The target was a type II toxin-antitoxin system VapC family toxin from Bacteroidota.

Target sequence: MGQRFLMDSNVLIDFVAQTIPEKGFLYVQNIIDNEFLIPTVVKIEVLGFNGNFPELMSKMREFVSLATLLPLEDLVVDETINLRRNSKRIKLGDAIIAATALVHQLVLITRNTQDFKNIPGLSFINAHEL

Starting nanobody, numbered sequentially along the chain: DVQLVESGGGLVQAGGSLRLSCAASGFTFSFSNMYWGRQAPGKGREWVSWIFSVLDLTAYASSVKGRFTISRDNAKNTLYLQMNNLKPEDTALYYCAKADGLELGAYSSWGQGTQVTVSS

A model of the two together, with the target as the first chain:
Amino acid sequence: MGQRFLMDSNVLIDFVAQTIPEKGFLYVQNIIDNEFLIPTVVKIEVLGFNGNFPELMSKMREFVSLATLLPLEDLVVDETINLRRNSKRIKLGDAIIAATALVHQLVLITRNTQDFKNIPGLSFINAHEL
Amino acid sequence: DVQLVESGGGLVQAGGSLRLSCAASGFTFSFSNMYWGRQAPGKGREWVSWIFSVLDLTAYASSVKGRFTISRDNAKNTLYLQMNNLKPEDTALYYCAKADGLELGAYSSWGQGTQVTVSS
């Protein structure tokens, strides 16, 4: 049983925008083709922005619907609370993402590794830098 | 570095057709979203058409929908714009661009353009 992964918003956006360098793009594509996991907050972030034309938003919704959504359940809430108590500066969204990864023992794929580097036990990969 | 070279422009009578090409190099073409834009004399740049790879989507400005078709040939690293039923208002410098994000008009690089002139 290999590593299992959790996708951050910036990776999904850059994947569909095709702004991830080729090695990282293929890495993410393989993950998505095998097991596509996102936390609830990522769905909100990806689908919650305005300024795209309607066809793009419809296609983005179809793409996100392929993902298995990991909900903000009690275990994730408790871990989010713990992370927020231990770091004054972690944003709520990032805390939820990190907590989801910790609870489900997933490796977080993210462009913003600086936001996560001080979280004990969290594994992450920056696909943009592969 | 990214290089985009447009060709296929020219003078054409209204109702005619042209096929524009954009030869791409310096990046992985098959993993890039691309678009065509144009700039008429004395006007700002406007987007014409987008082609998305991952989303399997093509999109068109309302002024060209039904008349223009964007396509790509990844084996030749070439983007195309088939323009049918051309009108004088289609007269412009046409350029291709590599998209830099999902917002309209976002791009990291563009070509020098190819002139399309549609006479009545």
């Amino acid at each position: 049983m290999g590593q299992r992964f959790l996708m951050d918003s910036n990776v999904l956006i850059d994947f569909v925008a095709q702004t991830i360098p080729e090695k990282g793009f293929l890495y993410v594509q393989n993950i998505i083709d095998n097991e596509f996991l996102i936390p609830t907050v990522v769905k909100i972030e990806v689908l919650g922005f305005n300024g795209n034309f309607p066809e793009l938003m419809s296609k983005m919704r179809e793409f996100v619907s392929l993902a298995t959504l990991l909900p903000l359940e009690d275990l994730v809430v408790d871990e989010t609370i713990n992370l927020r108590r231990n770091s004054k500066r972690i944003k709520l969204g990032d805390a939820i993402i990190a907590a989801t990864a910790l609870v489900h023992q997933l490796v977080l794929i993210t462009r913003n590794t600086q936001d996560f580097k001080n979280i004990p036990g969290l594994s992450f990969i920056n696909a943009h830098e592969l | 570095d990214v290089q985009l070279v447009e060709s296929g422009g020219g003078l054409v009578q209204a109702g005619g057709s042209l096929r524009l090409s954009c030869a791409a190099s310096g990046f992985t073409f098959s993993f890039s979203n691309m678009y065509w834009g144009r700039q008429a004399p004395g006007k700002g740049r406007e987007w014409v058409s987008w082609i998305f790879s991952v989303l399997d989507l093509t999109a068109y400005a309302s002024s060209v929908k039904g008349r223009f078709t964007i396509s790509r040939d990844n084996a030749k690293n070439t983007l195309y714009l088939q323009m049918n039923n051309l009108k004088p208002e289609d007269t412009a410098l046409y350029y291709c661009a590599k998209a830099d994000g999902l917002e309209l008009g976002a791009y990291s690089s563009w070509g020098q353009g190819t002139q399309v002139t549609v006479s009545s």

All structures and effects described here came from computational predictions of the interface, and none was measured in an experiment.

The first mutant, S53T/L104P, ranked better than the starting design and became the template for further edits. In CDR2, S53 had only grazed target Q18, whereas T53 formed a hydrogen bond to it. In CDR3, P104 lay against target F53 as the leucine had, and nearby binder L102 gained a contact with target M60. The new hydrogen bond or a loop stiffened by proline could each have helped, and this mutant did not separate them.

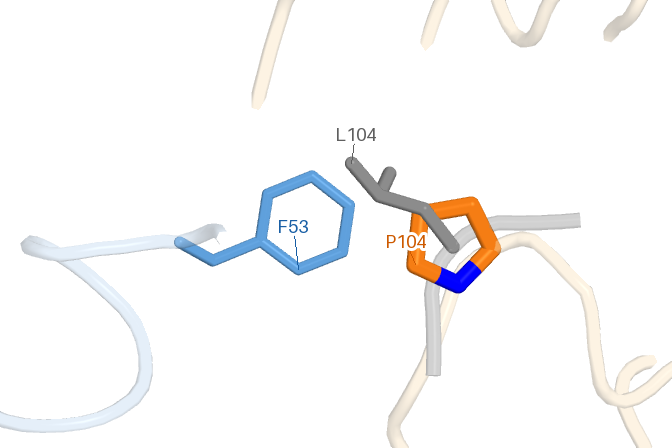
L104P beside target F53, with the old side chain in gray, the new one in orange and the target in blue. Throughout, dashed lines are the polar contacts of just the one model drawn; the discussion ignores those that don't recur across predictions.

With N33Y/L55E, predicted affinity fell sharply. In the template, N33 in CDR1 hydrogen-bonded to the backbone of target V16 and A17 and rested against Q18, while L55 in CDR2 lay on target V16, K59 and M60. The mutant could not be placed reliably on the target. A tyrosine may have been too bulky so close to the backbone, and a glutamate probably suited the largely nonpolar patch poorly.

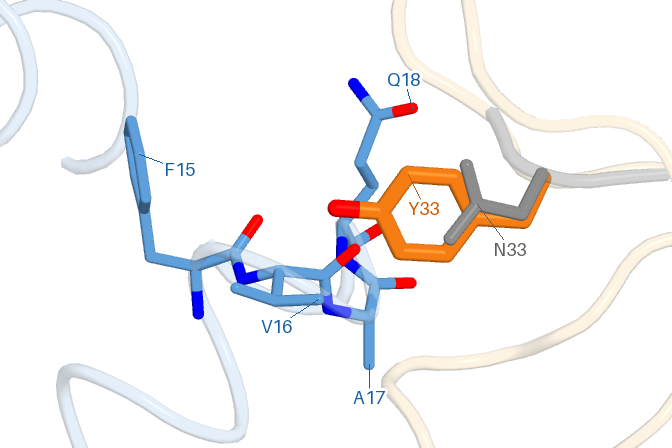
N33Y laid onto the template's pose, with target F15, V16, A17 and Q18.

N33M/D56T was predicted to be very harmful, and it gave no dependable binding geometry. A methionine side chain cannot reproduce the hydrogen bonds from the N33 amide to the backbone of target V16 and A17. D56 in CDR2 had only brushed target K59, which made the edit at 33 the likelier cause, though not a proven one.

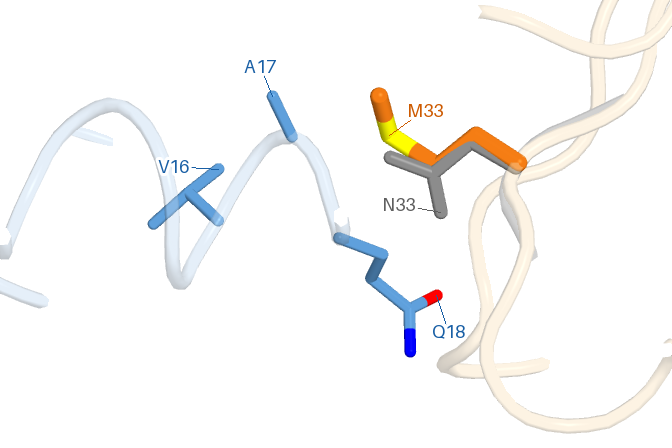
N33M superimposed on the template's pose, with target V16, A17 and Q18.

The mutant N33A/E103D ranked worse than the template, and its position on the target was uncertain. Alanine removed the amide that had bonded to the target backbone, and aspartate shortened a CDR3 side chain that had touched target F49. Since alanine adds no bulk, any harm at position 33 would more plausibly reflect lost contacts than crowding.

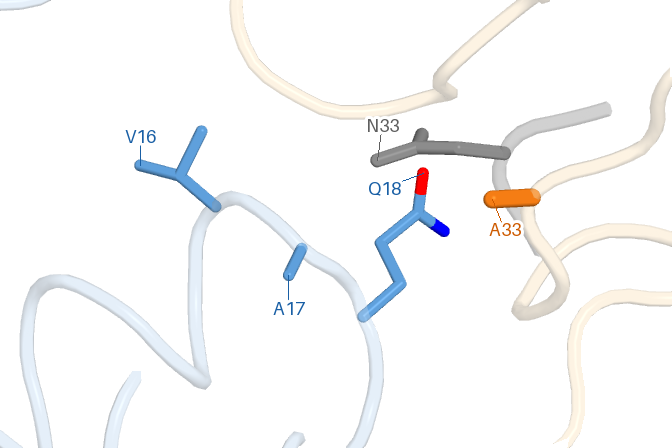
N33A next to target V16, A17 and Q18.

F31Y was predicted to be harmless but brought no gain, so the template kept F31. Both aromatic rings at this CDR1 position lay against target E22 and F25, and both residues made a backbone hydrogen bond to target Q18. The added hydroxyl appeared to find no partner.

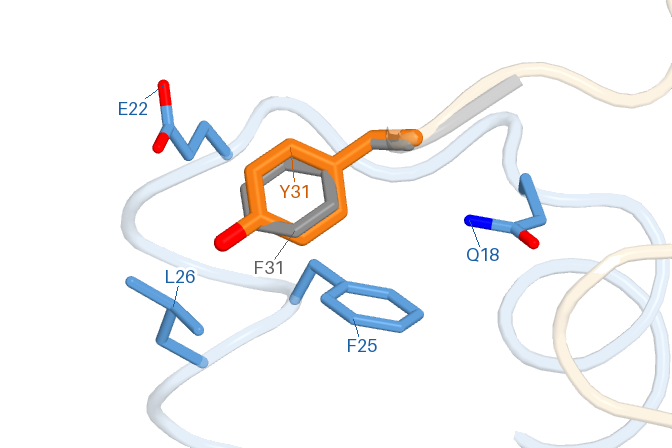
F31Y among target Q18, E22, F25 and L26.

For V54L/L55K, predicted affinity dropped steeply. These CDR2 neighbors had covered a mostly hydrophobic surface, V54 meeting target F15, V16, Q18 and F25, and L55 meeting target V16, K59 and M60. No reliable complex emerged for the mutant. Leucine may have overfilled the valine's space, or lysine may have been poorly tolerated among nonpolar groups and beside the like charge of target K59.

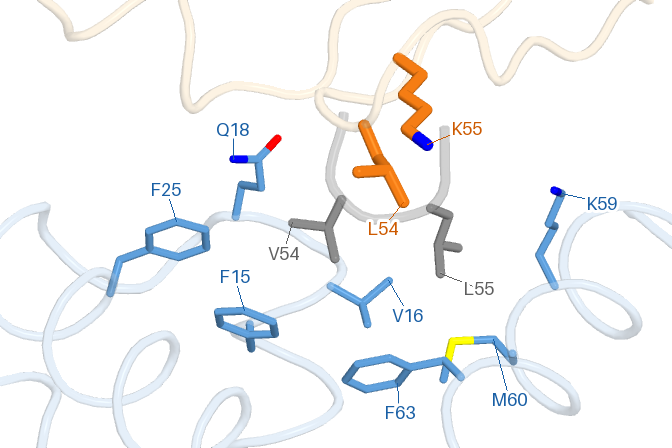
V54L/L55K laid onto the template's pose, with target F15, V16, Q18, F25, K59, M60 and F63.

F52Y/D100T was predicted to be helpful, and both edits entered the template. In CDR2, F52 had contacted target L56, and Y52 reached both L56 and F53, although binder W47 lost its own contact with target F53. In CDR3, T100 skimmed target T19 just as D100 had. The wider aromatic contact was a plausible reason for the gain, but removing the charge at 100 could also have contributed.

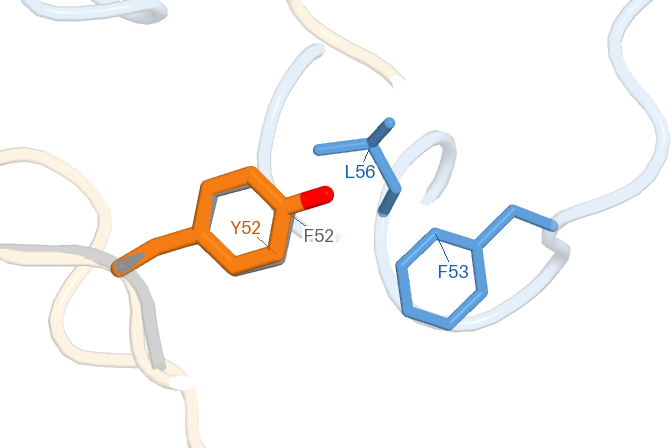
F52Y beside target F53 and L56.

T28I/N33Q ranked far worse than the new template, with no trustworthy placement on the target. Isoleucine lacks the hydroxyl with which T28, in CDR1, could hydrogen-bond to target E22. Glutamine kept an amide at 33 but carried it one carbon farther out, perhaps too far to fit against the backbone of target V16 and A17.

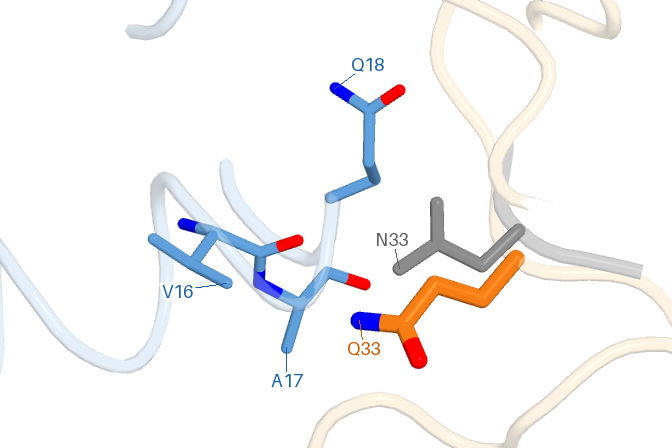
N33Q superimposed on the template's pose, with target V16, A17 and Q18.

S32D/E103R caused a large fall in predicted affinity. In the template, S32 in CDR1 had only glancing contact with target Q18, as did binder E103 with target G51, N52 and L56. Such light contacts did not explain the size of the loss, and the mutant's binding mode was unresolved. The new charge at 32 or the reversed charge at 103 may have been responsible.

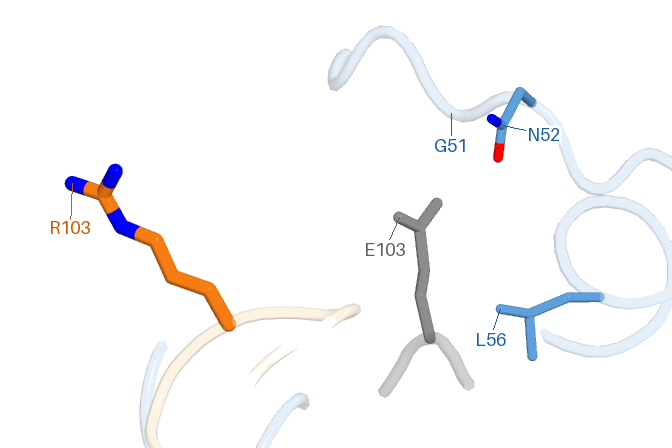
E103R laid onto the template's pose, with target G51, N52 and L56.

The single edit A59K was predicted to be strongly harmful. Lysine at this CDR2 position still touched target F53, as alanine had, but binder W50 lost its contact with that ring and binder L102 lost target L56. The long, charged side chain seemed to disturb the surrounding hydrophobic packing.

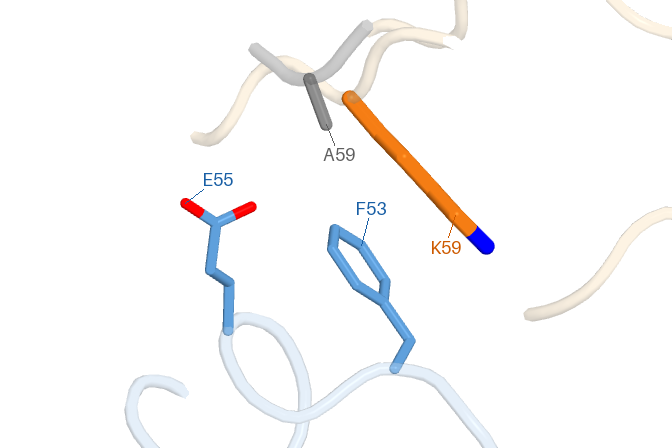
A59K near target F53 and E55.

With T28Y, predicted affinity fell. The tyrosine kept a hydrogen bond to target E22 and also lay against it, while binder E103 gained a hydrogen bond to the backbone of target N52. The contacts did not account for the decline, and showed that a mutant could touch more of the target yet rank worse.

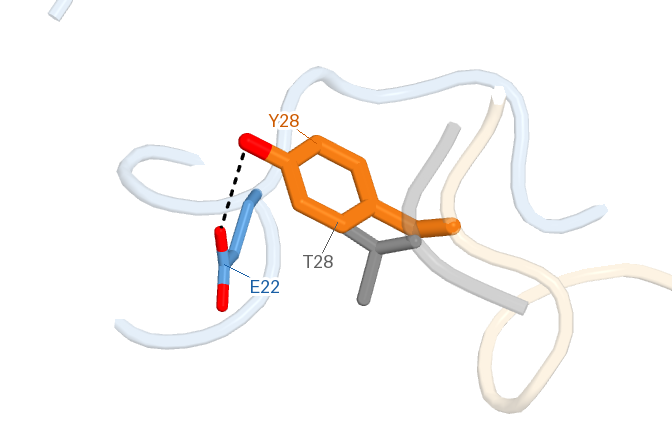
T28Y beside target E22.

N33L/W50F ranked far below the template and yielded no well-defined complex. Leucine is close to asparagine in size, but its side chain cannot hydrogen-bond to the backbone of target V16 and A17. In CDR2, phenylalanine put a smaller ring where W50 had met target F53. This mutant alone could not divide the loss between the two edits.

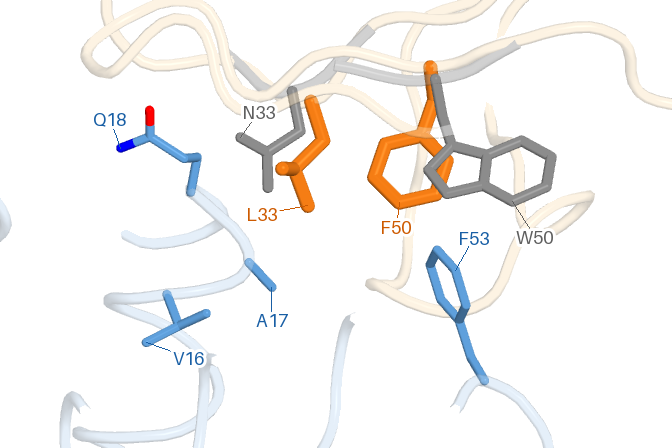
N33L/W50F superimposed on the template's pose, with target V16, A17, Q18 and F53.

G101E left predicted affinity about level and was not carried forward. G101 in CDR3 had been just within reach of target A17 and T19, and the glutamate only grazed A17. Binder W50 lost its contact with target F53 at no evident cost. Position 101 probably lay far enough toward the rim to accept a side chain.

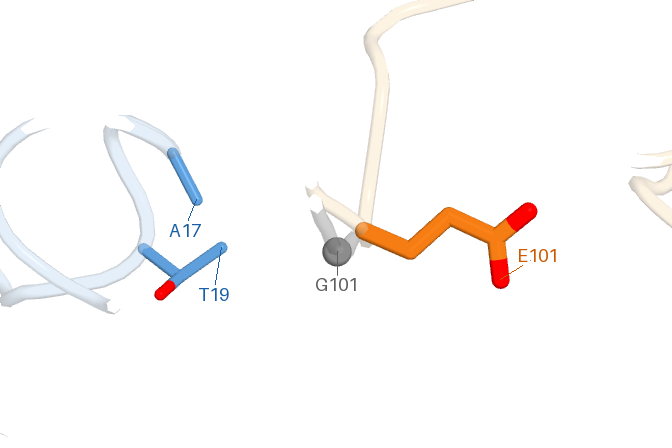
G101E near target A17 and T19.

S32A/Y52A ranked about the same as the template, which stayed unchanged. Neither alanine held a consistent contact, so the light touch of S32 on target Q18 and the packing of Y52 against target F53 and L56 were gone. Binder L55 also lost target M60, and binder L57 lost target E55. However, framework W47 picked up target F53 and P54, which may have compensated. The ring at 52 thus appeared dispensable in this setting.

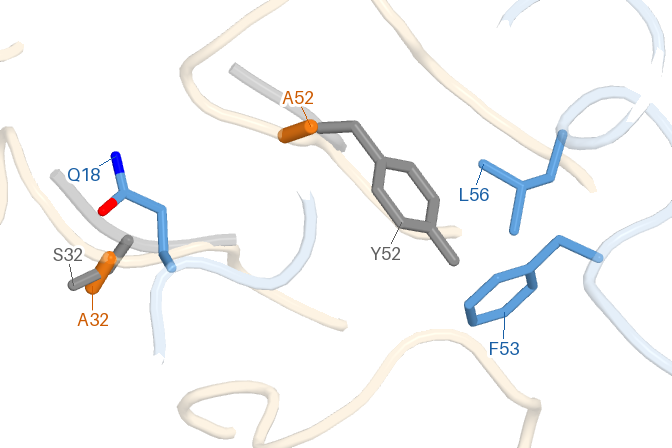
S32A/Y52A with target Q18, F53 and L56.

Predicted affinity rose with W50F, and this mutant became the template. F50 kept the tryptophan's contact with target F53, and binder W47 now reached that ring too. Binder E103 settled against target G51 and hydrogen-bonded to the backbone of target N52. The smaller ring may have let its neighbors fit more closely. The result also pointed to N33L as the damaging edit in N33L/W50F.

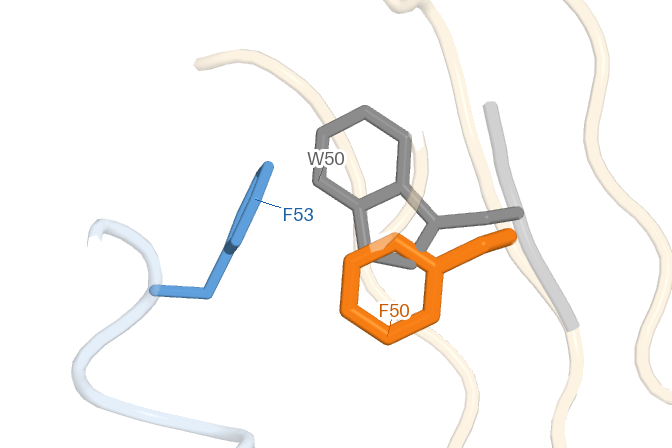
W50F beside target F53.

P104L, which restored the starting residue, ranked far worse. Proline had sat against target F53, but leucine scarcely reached it. Binder E103 lost both its contact with target G51 and its hydrogen bond to target N52, and binder L55 lost target F63, although binder V54 gained target Q18. Proline therefore mattered in this template, possibly by holding CDR3 in a shape that presented E103 to the target loop.

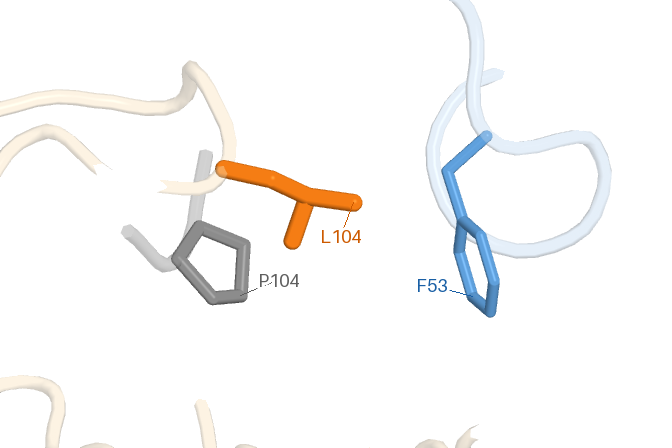
P104L beside target F53.

The best design overall was the W50F mutant, which carried W50F/F52Y/S53T/D100T/L104P relative to the start. It ranked far better than the starting nanobody, and its interface was predicted with moderate confidence.

Final sequence: DVQLVESGGGLVQAGGSLRLSCAASGFTFSFSNMYWGRQAPGKGREWVSFIYTVLDLTAYASSVKGRFTISRDNAKNTLYLQMNNLKPEDTALYYCAKATGLEPGAYSSWGQGTQVTVSS

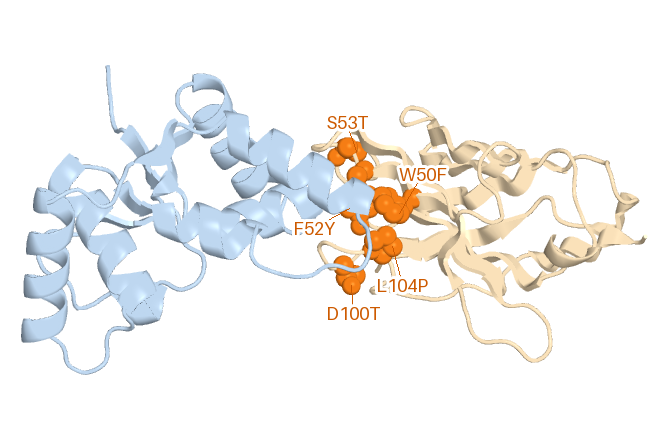
The whole final complex, with the target in pale blue, the binder in pale orange and the side chains that differ from the start as orange spheres.

Taken together, the predictions favored a binder with short polar side chains facing target V16 to Q18 and hydrophobic ones on the neighboring surfaces. Binder N33 bonded to the target backbone there, and every mutant that replaced it ranked worse, though each also carried a second edit. Binder T53 and T28 supplied hydrogen bonds to target Q18 and E22, respectively. Either phenylalanine or tyrosine served at binder position 31, against target F25. The aliphatic binder residues V54, L55, L57 and L102 covered the surface around target V16, L56 and K59.

Around target F53, the predictions favored phenylalanine over tryptophan at binder position 50, alanine over lysine at 59 and proline over leucine at 104, with binder E103 reaching the backbone of target N52. Binder positions 52 and 101 were more permissive. The edits to avoid were replacements of N33, tyrosine at 28, lysine at 59 and leucine at 104. On the weaker evidence of paired edits, the predictions also disfavored a charge at 55, leucine at 54, aspartate at 32 and arginine at 103.